# Shaping a minibinder against a Sphingomonadales DNA repair protein

The surface covered on our target, a DNA repair protein from Sphingomonadales, takes in several β-strands, the helices beside them and the adjoining loops. The binder is a 71-residue helical miniprotein.

Target sequence: MTSLLLEPAESGTARMLDGPAAAYRLFAGLSDAPRELAVFAYVDAAGTLLGLRHAPGEAVDSCAIPVRAVAGDALAFGACGLVMAHNHPSGDPTPSRGDREATRGLARALGPLGVRVIDHLVFARRGTTSFRALGWL

Starting binder: SEEKKEQALIILNLIAVIFEGDEKAQKLIEKTKKAVKAGDKEEARKAAKELIKYLREEKGFKLDFLLDLLN

Here is the predicted structure of the unmutated complex.
Amino acid sequence: MTSLLLEPAESGTARMLDGPAAAYRLFAGLSDAPRELAVFAYVDAAGTLLGLRHAPGEAVDSCAIPVRAVAGDALAFGACGLVMAHNHPSGDPTPSRGDREATRGLARALGPLGVRVIDHLVFARRGTTSFRALGWL
Amino acid sequence: SEEKKEQALIILNLIAVIFEGDEKAQKLIEKTKKAVKAGDKEEARKAAKELIKYLREEKGFKLDFLLDLLN
């Protein structure tokens, strides 16, 4: 009966991307990155973080997101959702046309695989932009 | 390279946020960050492997790509 008190089972298990605030908190450090960096956070249906991946941020802007690699990672993680984020060293958080097109293409490719692009966040010194808040996802 | 070093530190800070309630994870993260900042590639890779193993085995969290940033 007392064995439940010997192992704190939930230690480190509270890693949830269950809302915009959690995502902003997780990715806040991207605002300080001196070069473009993209991070892909893979989640299950509850929003539990299963893992991270990174890519050069230019891959997002140039429509060179490796869709096959992202799809492969999502399946390997057992993910049903993806939050992506990158930074703009310029200080301007406005998504480029390339960011928008690449994000739309990725969402279209992943949807049939049961993987939803939950949001795409752009971090910069002057602020943060959310694709979901803009209605682009 | 200096670019990969910067990226590794950013990723380690993100991981620290994810596991802020896990004292062992925090110790392994700080050990890895310290070695990266010191430019000690062998120590950084050793500490990162320990962190990656801990997170995989105890938390079900995959972070293997971190080693690519520490070459």
């Amino acid at each position: 009966m007392t064995s439940l008190l010997l192992e704190p089972a939930e230690s480190g298990t509270a890693r949830m991307l269950d809302g915009p605030a959690a995502a902003y908190r997780l990715f806040a450090g991207l605002s300080d990155a001196p070069r473009e960096l993209a991070v892909f956070a893979y989640v299950d249906a509850a929003g539990t973080l299963l893992g991270l991946r990174h890519a050069p941020g230019e891959a997002v802007d140039s429509c060179a997101i490796p869709v096959r690699a992202v799809a492969g990672d999502a399946l390997a993680f057992g993910a049903c959702g993806l939050v992506m984020a990158h930074n703009h060293p310029s200080g301007d958080p406005t998504p480029s046309r390339g960011d928008r097109e690449a994000t739309r293409g990725l969402a279209r490719a992943l949807g049939p695989l049961g993987v939803r692009v939950i949001d795409h966040l752009v971090f910069a010194r002057r602020g943060t932009t959310s694709f979901r808040a803009l209605g682009w996802l | 390279s200096e670019e990969k070093k910067e990226q590794a530190l950013i990723i380690l800070n993100l991981i620290a946020v994810i596991f802020e309630g896990d004292e062992k994870a925090q110790k392994l993260i700080e050990k890895t960050k310290k070695a990266v900042k010191a430019g000690d590639k062998e120590e950084a890779r050793k500490a990162a492997k320990e962190l990656i193993k801990y997170l995989r085995e105890e938390k079900g969290f995959k972070l293997d790509f971190l080693l690519d940033l520490l070459n």

Each candidate is made from the running best and compared with it. All structures and outcomes here come from computation, and none from experiment.

## The loop after helix 3 and its surroundings

The binder with E3→R/F61→Y, in helix 1 and the loop after helix 3, should bind the target less avidly than the starting design. Neither has a reliably modelled position on the target, so contacts cannot explain the difference.

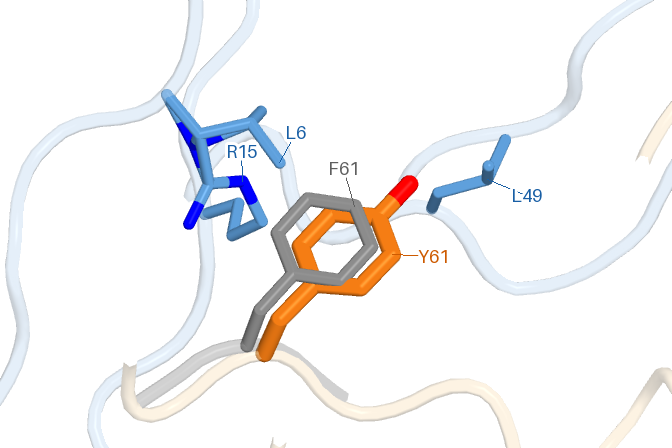
F61→Y near target L6, R15 and L49, with the old side chain gray, the new one orange and target residues blue. Dashes in these pictures mark polar contacts in a single prediction; the discussion ignores those that don't recur across predictions.

The loop substitution K62→H is predicted to strengthen binding greatly, and gives the new running best. The binder now takes a defined position: H62 forms backbone-to-backbone hydrogen bonds with target L50 and L52 and rests against target F77. A ring plausibly suits this aromatic neighbor better than a flexible, charged lysine does.

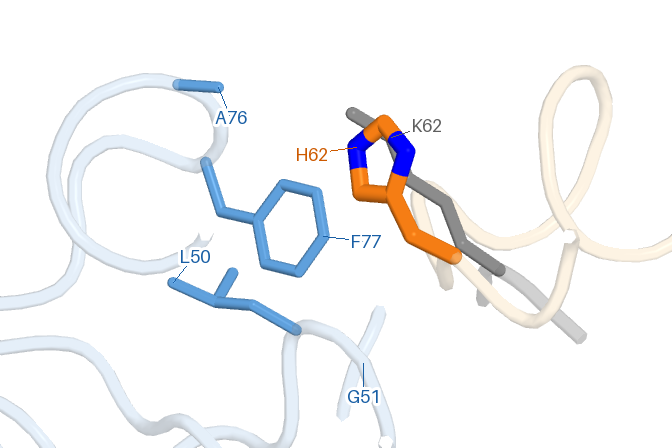
K62→H beside target L50, G51, A76 and F77.

Once K59→D is made in helix 3, the predicted interaction is severely undermined. K59 has no stable target contact, yet the candidate cannot be docked reliably. The contacts leave this unexplained.

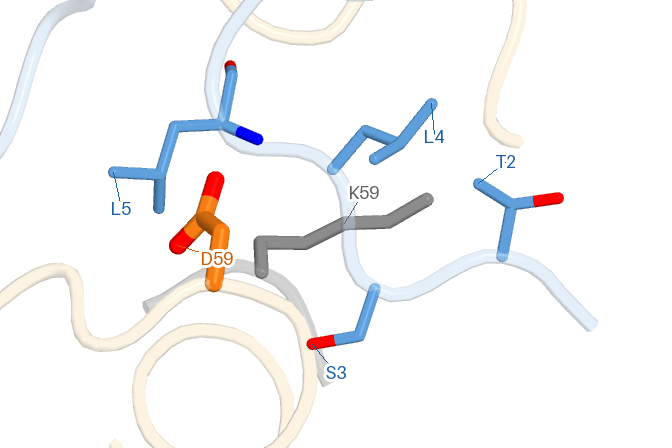
K59→D, overlaid on the earlier pose, near target T2, S3, L4 and L5.

The binder with F61→M should bind far less avidly than the running best. In the loop, F61 lies across target L49, L50, G51 and L52, whereas methionine leaves no dependable binding mode. Both are hydrophobic, so this stretch probably needs the broad, rigid shape of the phenyl ring.

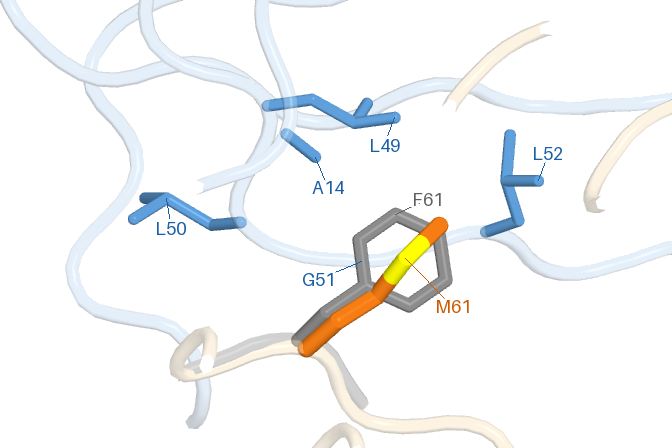
F61→M against target A14 and L49 through L52.

## Helix 1 and its partners across the interface

The helix 1 pair E3→R/I10→W is predicted to weaken binding greatly. E3 had rested on target R35, and I10 on target A33 and L37; now the placement is uncertain. Repulsion between arginines or crowding by tryptophan could be responsible.

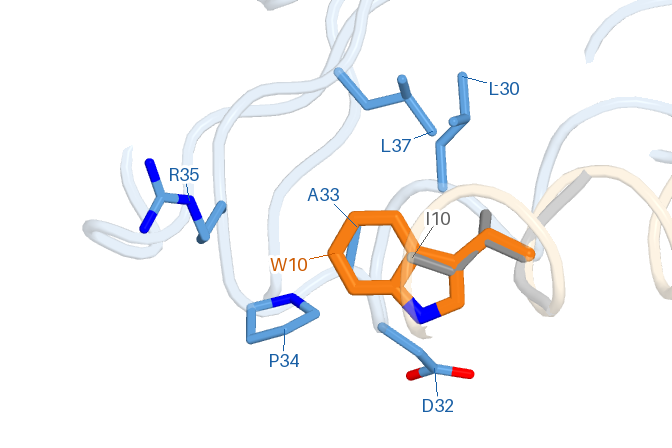
I10→W, overlaid on the earlier pose, among target L30, A33, R35 and L37.

Once E3→W/H62→W is made, the modelled interaction is roughly preserved, and the running best stays. W3 reaches target P34 and L37 as well as R35, while W62 keeps the backbone hydrogen bonds and the contact with target F77. Position 62 appears to accept a larger ring.

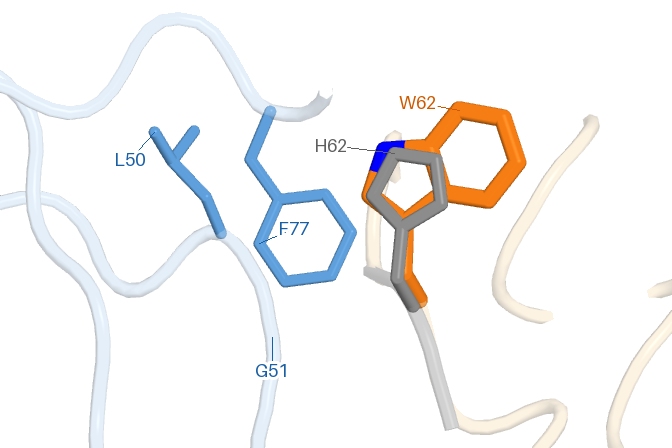
H62→W beside target L50, G51 and F77.

The binder with L14→Q/D22→E/E58→K/K59→E should bind far less avidly. In helix 1, L14 had nestled against target F27 and V39; Q14 instead meets target L26 and hydrogen-bonds to H54, and the binder shifts. E59 gains a salt bridge and a backbone hydrogen bond to target R15, while positions 22 and 58 make no lasting contact. A polar amide in a hydrophobic patch may cost more than these new bonds repay.

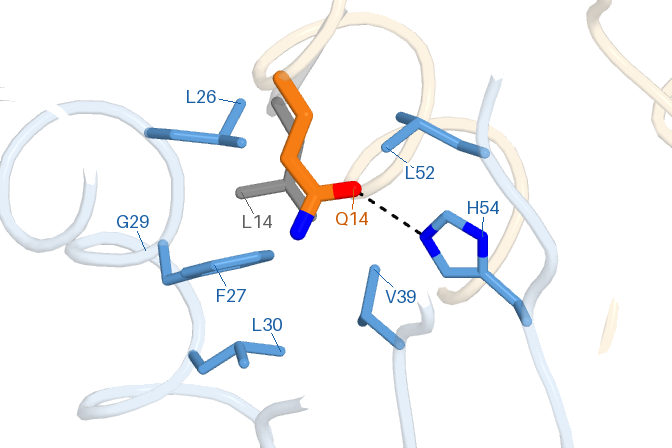
L14→Q among target L26, F27, V39 and H54.

The helix 1 substitution I15→W is predicted to weaken binding sharply. I15 sits against target L52, and with tryptophan no clear binding mode remains. The indole is probably too large for that space.

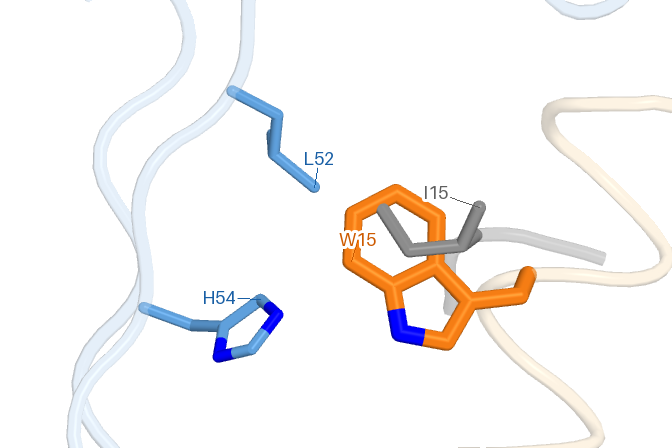
I15→W next to target L52 and H54.

Once E3→V/G21→D is made, the predicted interaction is strengthened, and both substitutions carry forward. V3 leans on target R35 as glutamate did, and D21, in the loop after helix 1, only grazes target E10. Binder E20 gains a salt bridge with target R25, which may contribute, but neither substitution can be credited alone.

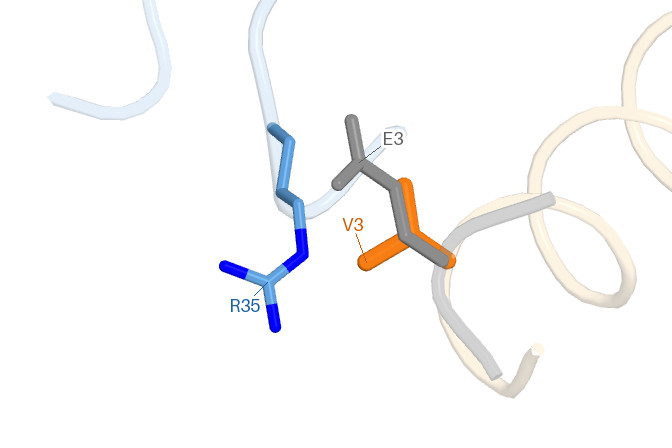
E3→V beside target R35.

The binder with I10→L/F61→V should bind far less avidly than this running best. I10 had met target A33 and L37, and F61 target L49 through L52; the candidate has no trustworthy placement. The earlier methionine result makes loss of the ring a likely cause, though leucine may contribute.

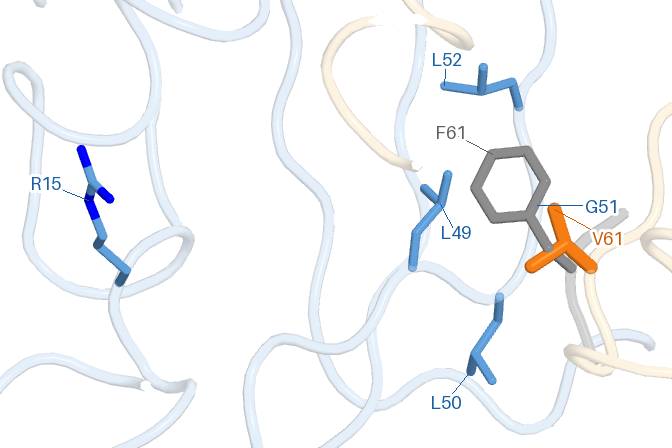
F61→V against target R15 and L49 through L52.

The double substitution F19→M/F61→R is predicted to weaken binding greatly, again leaving the docking unresolved. F19, at the end of helix 1, had lain against target R15. Arginine at 61 would put a charge on a leucine-rich surface, a probable mismatch.

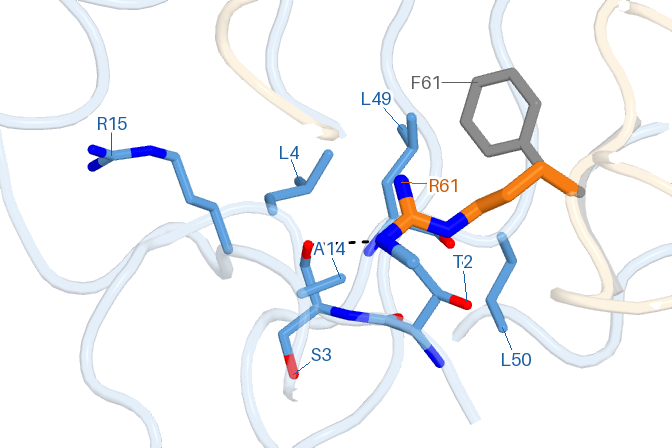
F61→R near target A14, R15, L49 and L50.

## Helices 4 and 2

Once F19→V/L69→Q is made, the computed interaction is severely undermined. F19 had covered target R15, and L69 in helix 4 had met target H54; now the binder finds no settled position. Both substitutions remove nonpolar surface, and either could matter.

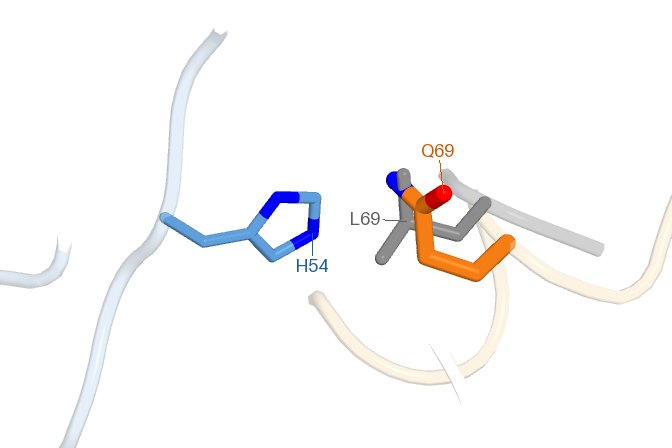
L69→Q beside target H54.

The binder with T32→V should bind about as avidly as the running best, which is retained. This helix 2 position makes no lasting target contact with either side chain, consistent with the neutral result.

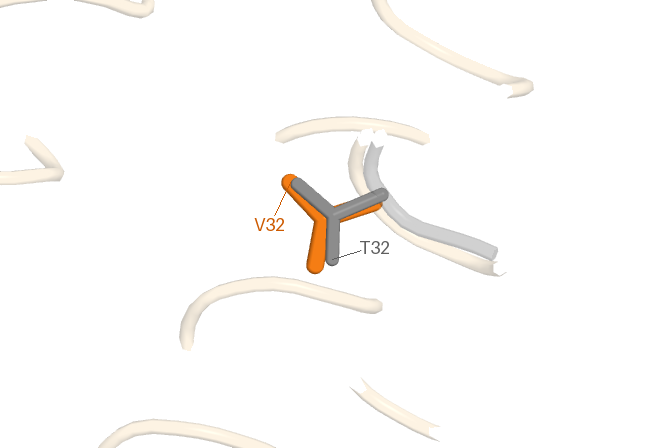
T32→V, with no target residue close enough to draw.

## The binder face along the target's strands

The combination V3→D/Q7→I/L14→I/H62→N is predicted to weaken binding greatly. D3 gains a salt bridge with target R35 as binder E6 loses its own, and I7 adds target H54 to its L37 contact. I14 keeps target L26 but loses F27 and V39. N62 still meets target F77 and bonds to L50, but loses the backbone hydrogen bond to L52. The losses at 14 and 62 are plausible causes, though neither is isolated.

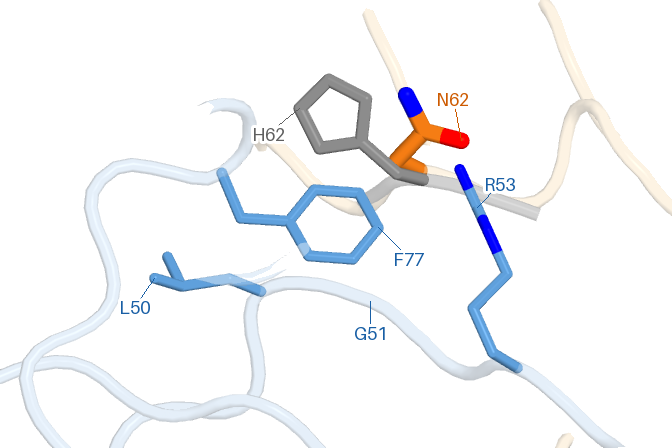
H62→N beside target L50, G51, R53 and F77.

Once I11→V is made in helix 1, the predicted interaction is undermined. I11 brushes target L37, V39 and H54, whereas the shorter valine brushes only H54, and binder I18 loses its contact with target L52. Even light contacts may help seat the helix.

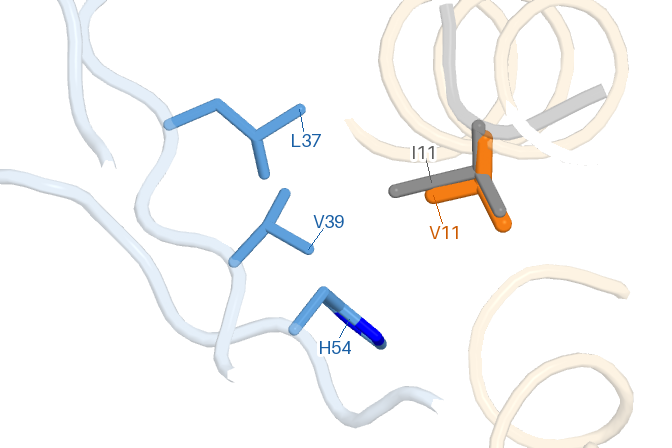
I11→V facing target L37, V39 and H54.

The binder with Q7→H/I11→V/I15→T/L63→V should bind more avidly, and becomes the running best. H7 keeps target L37 and adds H54, which V11 just skims. T15 touches target L52 more lightly than isoleucine did, and loop position 63 grazes it before and after. Since I11→V alone is unfavorable, its companions apparently compensate, but we cannot say which.

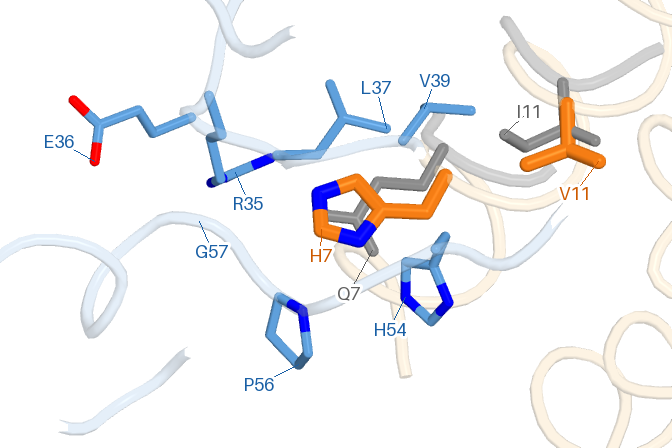
Q7→H/I11→V near target R35, L37, V39 and H54.

The combination I10→F/F19→N/D21→N/F65→M is predicted to weaken binding sharply. F10 keeps target L37 but trades A33 for G29 and L30, and binder H7 loses target H54. Position 19 has no stable contact in either model, N21 meets target E10, and M65 retains target L52, R53 and H54. The larger residue at 10 may disturb helix 1, but the contacts do not clearly explain so large a loss.

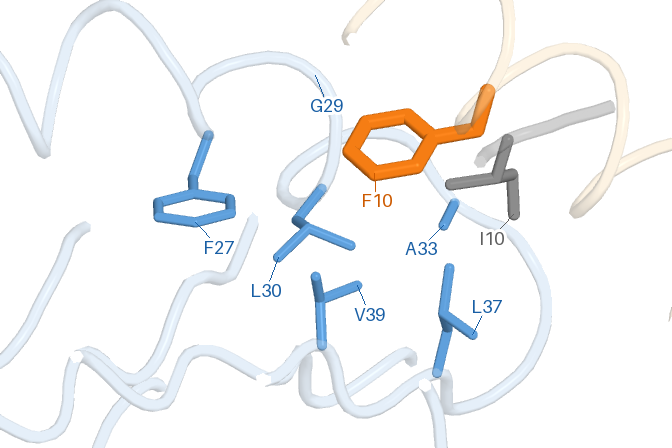
I10→F among target G29, L30, A33 and L37.

Once Q26→M/F65→W is made, the modelled interaction is strengthened, and both substitutions are kept. Position 26, in helix 2, has no steady partner on the target. In helix 4, W65 keeps target L52 and R53 and exchanges H54 for D73 and F77. Binder H7 also leaves H54, gaining target P34 and R35 and a hydrogen bond to the R35 backbone, while binder E6 loses its salt bridge to R35. The broad indole may usefully span the target's strand and helix, though its effect is not isolated.

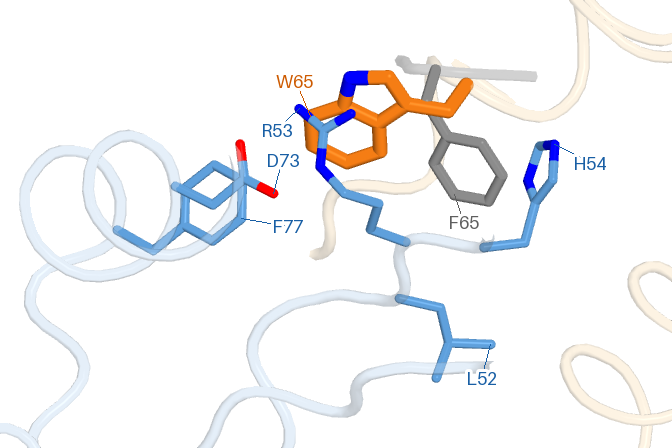
F65→W among target L52, R53, H54, D73 and F77.

The binder with H7→Q should bind about as avidly as the running best, so H7 stays. Glutamine keeps only target L37, giving up P34, R35 and the hydrogen bond. Meanwhile binder V11 settles against target H54, and binder I10 loses target L30. Histidine's extra contacts therefore seem dispensable here.

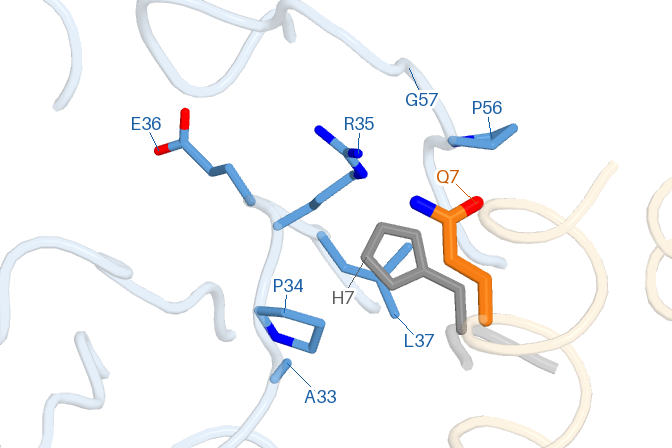
H7→Q near target P34, R35 and L37.

## The interface as a whole

The overall best design carries E3→V/Q7→H/I11→V/I15→T/G21→D/Q26→M/K62→H/L63→V/F65→W. Its interface is confidently modelled, and it is predicted to bind far better than the start.

Final binder: SEVKKEHALIVLNLTAVIFEDDEKAMKLIEKTKKAVKAGDKEEARKAAKELIKYLREEKGFHVDWLLDLLN

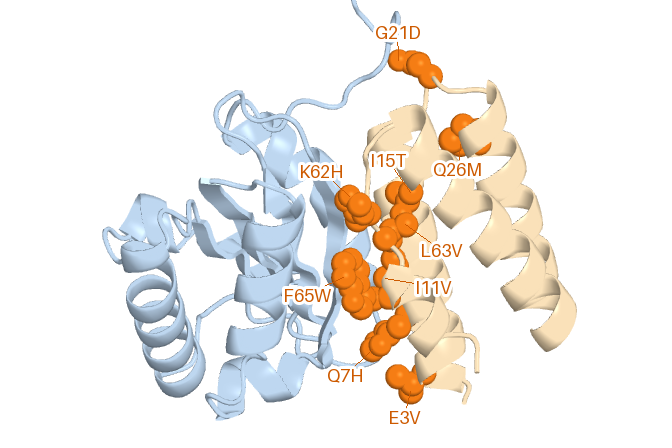
The final complex, with the target pale blue, the binder pale orange and side chains that differ from the start as orange spheres.

The predictions favor a binder loop laid along target L49 through L52. It works best with phenylalanine at 61 and a ring at 62, histidine or apparently tryptophan, that meets target F77 while the backbone pairs with the target's. In helix 4, the favored design has tryptophan at 65 against target L52, R53, D73 and F77, and leucine at 69 against target H54.

Along helix 1, the predictions favor medium-sized aliphatic side chains: I10 on target L30, A33 and L37, and L14 on target L26 and V39, though both were changed only alongside other positions. Binder V17, I18 and F19 extend this nonpolar face toward target R25 and R15. Position 7 accepts histidine or glutamine.

The single substitutions to avoid, by these predictions, are methionine at 61, a return to lysine at 62, tryptophan at 15, aspartate at 59 and unaccompanied valine at 11. The combined ones also argue against bulky aromatics at 10, and against trading hydrophobic packing at 14 for salt bridges elsewhere.